Student: What is the target, and where does the binder sit?

Tutor: It is a YgiT-type zinc finger domain-containing protein from Alicyclobacillus. The site spans a helix and neighbouring strands and loops. All structures and binding effects here come from computation, not measurement.

Student: The target's sequence is: MRHPNTYDIAFKHRLGKEVWNVLELKARLWTHGNTEELLRRAIASYQEPIELEHSACCSRCGQPATERLDTFETNNGVTIDGVPTLVCKHCGNRSWDLLLVGKLEEMVLERPTGTKTTLDEMLTL

The starting minibinder, 83 residues long, is: SREAQRRQLIELAKGRIRRYKERLRRAIRRGNRAQIEALAEQLYSLYRYKAYLEDPAASEEIARQREAFKQQILREGYEAARQ

Computed backbone of the complex, before any changes:
Amino acid sequence: MRHPNTYDIAFKHRLGKEVWNVLELKARLWTHGNTEELLRRAIASYQEPIELEHSACCSRCGQPATERLDTFETNNGVTIDGVPTLVCKHCGNRSWDLLLVGKLEEMVLERPTGTKTTLDEMLTL
Amino acid sequence: SREAQRRQLIELAKGRIRRYKERLRRAIRRGNRAQIEALAEQLYSLYRYKAYLEDPAASEEIARQREAFKQQILREGYEAARQ
Repeated sequence: MRHPNTYDIAFKHRLGKEVWNVLELKARLWTHGNTEELLRRAIASYQEPIELEHSACCSRCGQPATERLDTFETNNGVTIDGVPTLVCKHCGNRSWDLLLVGKLEEMVLERPTGTKTTLDEMLTL
Repeated sequence: SREAQRRQLIELAKGRIRRYKERLRRAIRRGNRAQIEALAEQLYSLYRYKAYLEDPAASEEIARQREAFKQQILREGYEAARQ
């Protein structure tokens, strides 16, 4: 049994007591007390929309695309900075997580054309 | 351009809807109620966003009929899972 490091202690505090206790119990049941392995398995089996990843393939040319933060312009003319964007290094094509950008467009429907904001500002509002 | 981006997003939405409908069918066959509800919600959001990109008025109609639209998604998923 290894000593907890600073990241383990901070991670436990960020999760909160109730969530951490459930995590440890499940780890004892299924991964011999290994909470990191339990989390790895849980993430691998999670079936929510897949976030854009570095290994995602370009929808246009099929080559690997990489994620970076970039500007997204909504259909109603709002500019949002800092949006995760998949960019193909081969052909320059850009694509997005549709559930993310769809939510962003919904959040700014009432804003006037030409409004500029950032993803971080929107998430704190 | 914004027009090219909009058309690209519509095509991406078509593919994502197709993939999620297949996941819904599998979740129904497994009897995973939580996953069925999550996928129905995500499919509703994808259909609404696709409609918004094509015709915002159609998207508003889908939003006004949110529960009926989700029930139609579920009904079609259960029918597909029985085949």

What does Gln8Asn + Arg48Lys do to this binder?

Tutor: Predicted affinity is much higher, making this the running best. Binder position 8, in helix 1, still hydrogen-bonds to the target's Arg94 backbone, and position 48, in helix 2, keeps its salt bridge with target Glu106. The binder's Leu12 and Arg16 gain contacts with target Trp96. Shorter side chains may let the binder settle closer, but neither mutation can be credited alone.

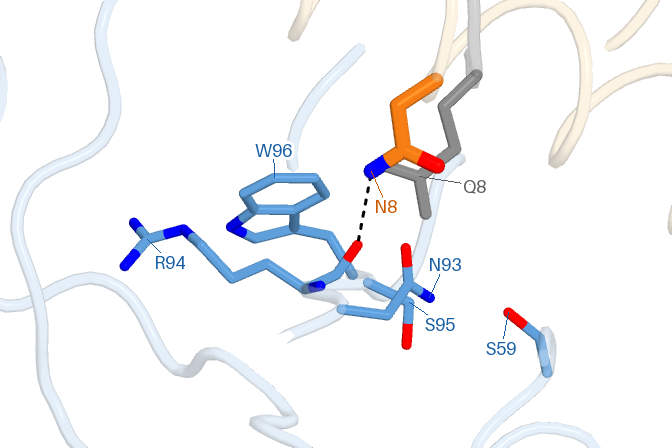
Gln8Asn near target Arg94 and Trp96, with the old side chain gray, the new one orange and target residues blue. These views use one predicted model apiece and draw its polar contacts as dashes; the text goes by what most predictions agree on, which may be fewer bonds.

Student: What about Arg16Glu + Tyr49Phe?

Tutor: Predicted affinity is much lower than for the running best. Binder position 16 loses its salt bridge with target Glu53 and its hydrogen bond to the Trp96 backbone. Phe49 still lies against the target helix but lacks the hydroxyl that bonded to Glu105 there. Either loss could matter.

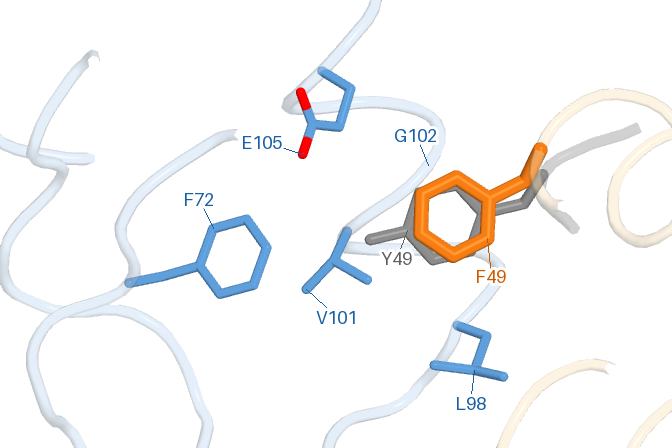
Tyr49Phe beside target Leu98, Val101, Gly102 and Glu105.

Student: And Arg6Gly?

Tutor: This design has lower predicted affinity. Arg6, in binder helix 1, only grazes target Asn75, and glycine makes no lasting contact. So small a loss explains little; glycine may instead destabilize the helix.

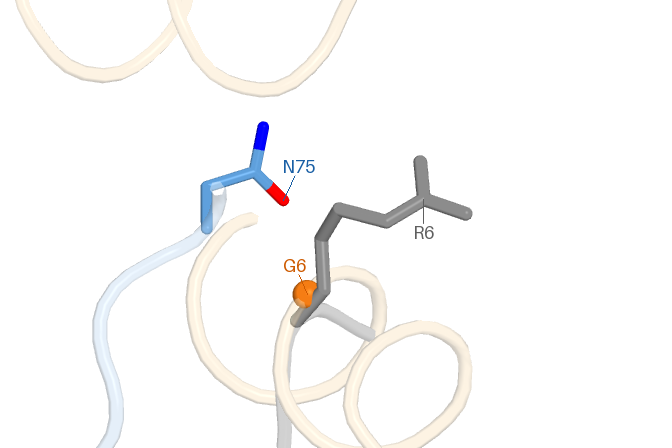
Arg6Gly near target Asn75.

Student: How does Gln42Glu + Tyr49Phe fare?

Tutor: Predicted affinity is far lower, and the binder cannot be placed reliably. In the running best, Gln42 in helix 2 rests against target Leu99, and Tyr49 bonds to target Glu105. A charge beside leucine, the missing hydroxyl, or both may be responsible.

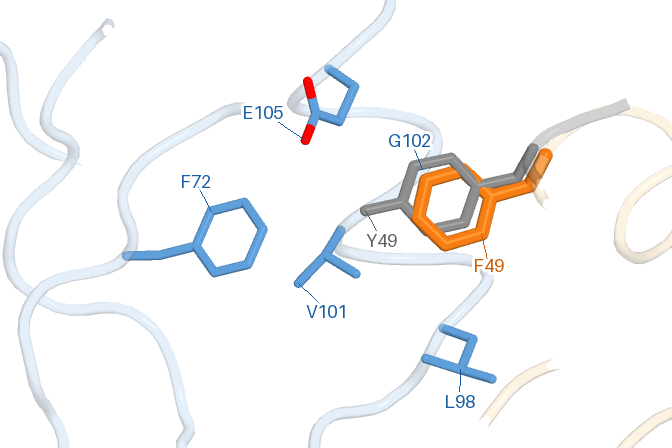
Tyr49Phe among target Phe72, Leu98, Val101 and Glu105.

Student: What happens with Lys48His + Tyr52Pro?

Tutor: It gives much lower predicted affinity, with no dependable binding position. Lys48 paired with target Glu106, while Tyr52 covered target Asn75 and Leu109. Mostly uncharged histidine is probably a poor salt-bridge partner, and proline may distort helix 2.

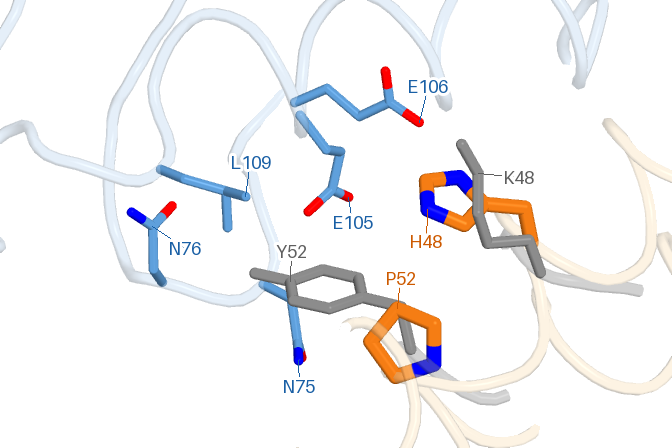
Lys48His + Tyr52Pro overlaid on the earlier design's pose, near target Asn75, Glu106 and Leu109.

Student: And Arg16Lys + Tyr49Phe?

Tutor: Predicted affinity is lower. Lys16 keeps the positive charge but only brushes target Leu98, losing the links to Glu53 and Trp96. Phe49 loses contact with target Glu105. Both mutations look conservative, yet each removes a polar interaction.

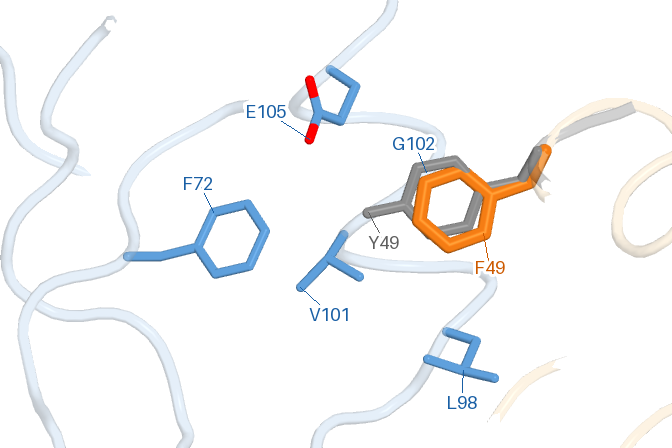
Tyr49Phe facing target Val101, Gly102 and Glu105.

Student: What does Arg23Tyr + Tyr52Ser do?

Tutor: Here predicted affinity is much lower. Tyr23, in helix 1, reaches target Pro49, where arginine had no stable contact. But little Ser52 gives up target Leu109 and hardly reaches Asn75. The binder's Gln5 and Asn8 also lose their respective contacts with target Trp96 and Arg94, suggesting a wider shift.

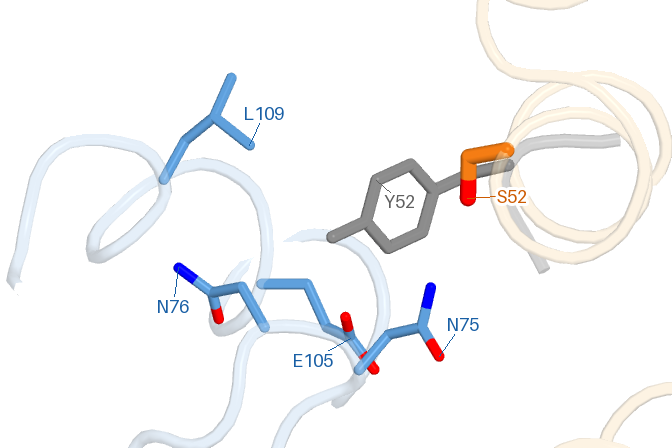
Tyr52Ser near target Asn75, Glu105 and Leu109.

Student: How about Gln5Ala + Gln35Val?

Tutor: Predicted affinity ends up far lower, and the binder's placement is uncertain. Gln5 hydrogen-bonded to the target's Glu73 backbone and leaned on Trp96; alanine's side chain cannot make that bond. Gln35 had no lasting target contact, so position 5 is the likelier cause, though the pair does not prove it.

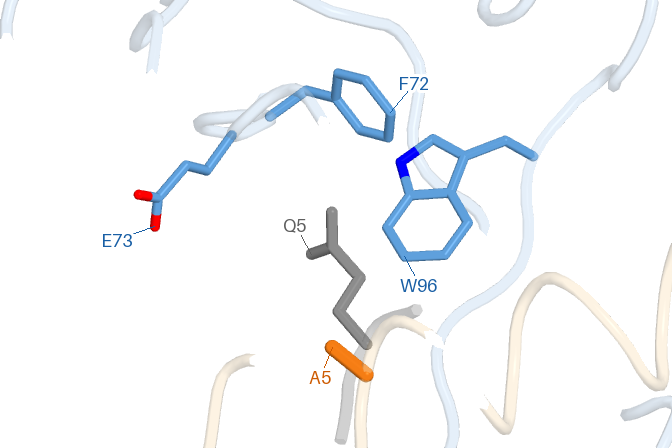
Gln5Ala overlaid on the earlier design's pose, beside target Phe72, Glu73 and Trp96.

Student: And Leu12Lys?

Tutor: Much lower predicted affinity, with no trustworthy pose. Leu12, in helix 1, nestles against target Ser95, Trp96 and Leu98. Lysine would probably bury a charge in that largely hydrophobic patch.

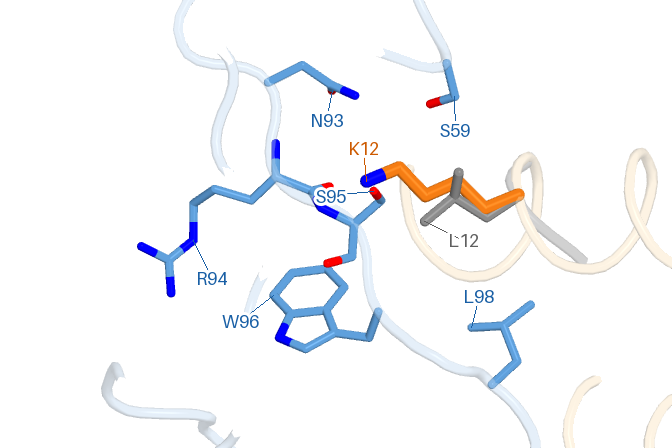
Leu12Lys overlaid on the earlier design's pose, against target Ser95, Trp96 and Leu98.

Student: What about Arg16Leu?

Tutor: Predicted affinity is higher, and this becomes the running best. Leucine gives up the salt bridge with target Glu53 and the bond to the Trp96 backbone, keeping only the contact with Leu98. A nonpolar, helix-friendly residue may suit that neighbour, but the contacts alone do not explain the gain.

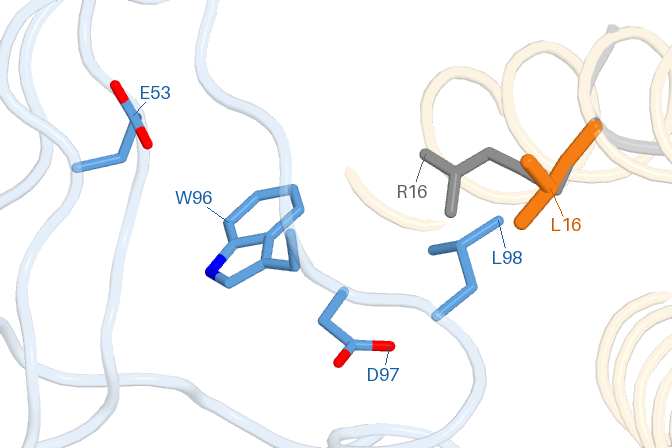
Arg16Leu near target Glu53, Trp96 and Leu98.

Student: How does Arg6Val + Leu53His compare?

Tutor: Its predicted affinity is much lower, and no reliable pose emerges. Leu53, in helix 2, sat against target Asn75, which Arg6 only skimmed. Polar histidine may fit less well there, and branched valine may weaken helix 1.

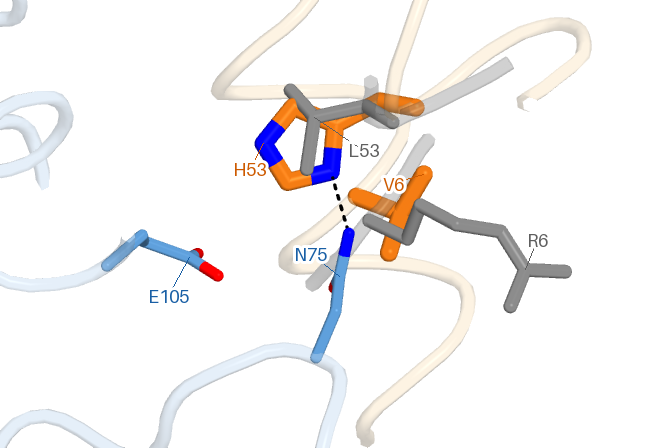
Arg6Val + Leu53His near target Asn75 and Glu105.

Student: And Leu46Pro + Lys48Arg?

Tutor: Predicted affinity is far lower, leaving the binding position unresolved. Leu46 touched target Leu99, and Lys48 paired with target Glu106. Arginine made that same salt bridge in the starting design, so suspicion falls mainly on proline disrupting helix 2.

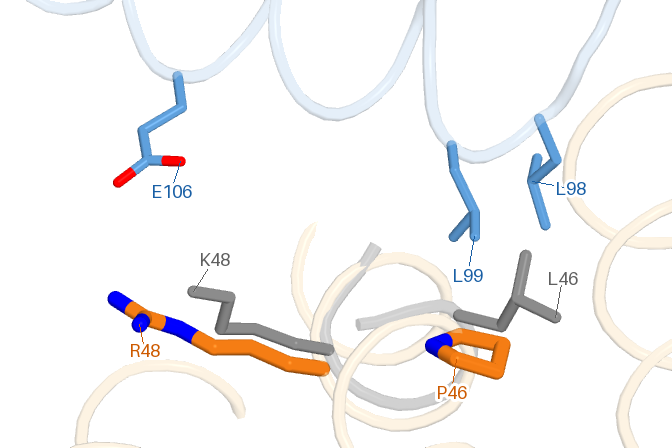
Leu46Pro + Lys48Arg beside target Leu98, Leu99 and Glu106.

Student: What comes of Arg6Ala + Tyr52Ile?

Tutor: The design has much lower predicted affinity. Position 6 still grazes target Asn75. Ile52 keeps target Leu109 but trades Asn75 and Glu105 for Glu106. Elsewhere the binder gains a contact with target Phe72 and loses others with Arg94, Ser95 and Leu99. Removing the aromatic ring may alter how it sits.

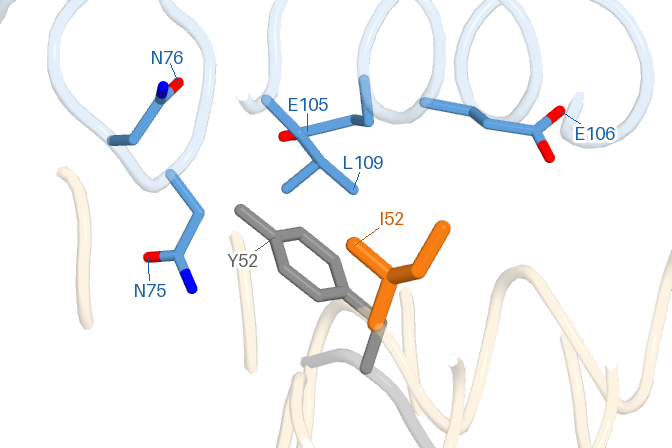
Tyr52Ile among target Asn75, Glu105, Glu106 and Leu109.

Student: What about Leu16Arg + Ser45Glu?

Tutor: Predicted affinity is higher, so this is now the running best. Arg16 again bonds to the target's Trp96 backbone while touching Leu98. Ser45, in helix 2, only brushed target Leu99; Glu45 lies near target Glu106, a like charge. Only Ser45Glu separates this design from the earlier Gln8Asn + Arg48Lys running best, so it appears helpful, though its contacts do not show why.

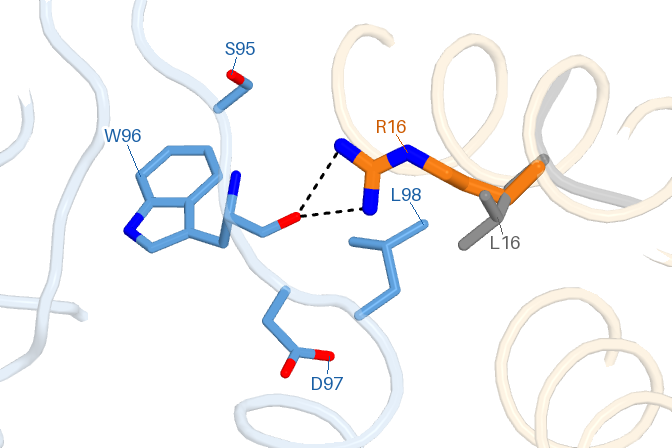
Leu16Arg beside target Trp96, Asp97 and Leu98.

Student: And Tyr20Arg?

Tutor: Predicted affinity is essentially unchanged, and the running best stays. Tyr20, in helix 1, scarcely reaches target Leu99, and arginine makes no persistent contact, consistent with a peripheral position.

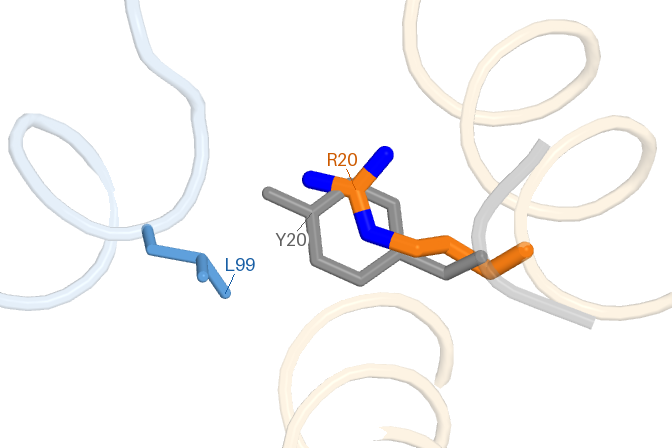
Tyr20Arg near target Leu99.

Student: How does Asn8Trp + Tyr52Ser do?

Tutor: Predicted affinity is much lower, with no convincing placement. Asn8 bonded to the target's Arg94 backbone, where bulky tryptophan may not fit. Serine probably cannot span target Asn75, Glu105 and Leu109 as Tyr52 did.

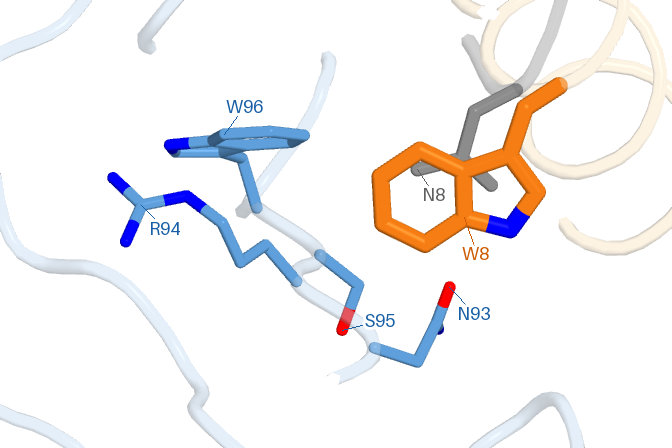
Asn8Trp overlaid on the earlier design's pose, near target Asn93, Arg94 and Trp96.

Student: Which design is best overall?

Tutor: The one carrying Gln8Asn + Ser45Glu + Arg48Lys. Its predicted affinity is much higher than the starting design's, and its interface is modelled with confidence. Its sequence is: SREAQRRNLIELAKGRIRRYKERLRRAIRRGNRAQIEALAEQLYELYKYKAYLEDPAASEEIARQREAFKQQILREGYEAARQ

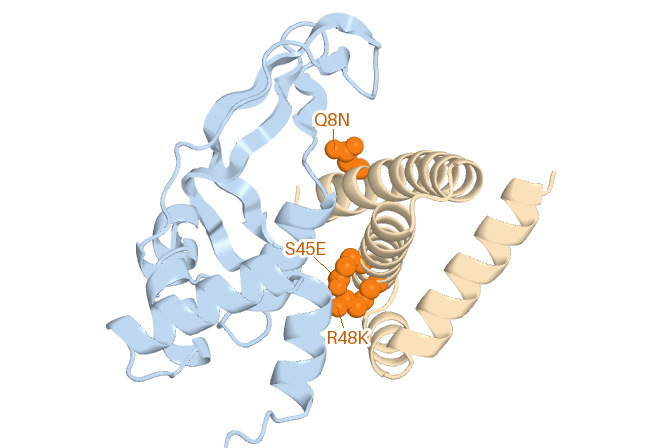
The final complex, with the target pale blue, the binder pale orange, and binder Asn8, Glu45 and Lys48 as orange spheres.

Student: So what does this target want from a binder?

Tutor: On helix 1, the predictions favor amides, Gln5 and Asn8, that bond to the target backbone at Glu73 and Arg94, and hydrophobic Leu12 against target Trp96 and Leu98. Leu9 adds packing and Arg2 pairs with target Glu73, though neither is varied. Position 16 accepts arginine or leucine.

On helix 2, they favor Gln42 and Leu46 against target Leu99, Glu45 for unclear reasons, and positive Lys48 opposite target Glu106. They also favor two tyrosines: Tyr49, bonding to target Glu105, and Tyr52, spanning target Asn75 and Leu109. Much of this evidence comes from paired mutations.

The predictions argue against a charge like lysine's at position 12, glycine or proline within the helices, and combinations that remove either of those tyrosines.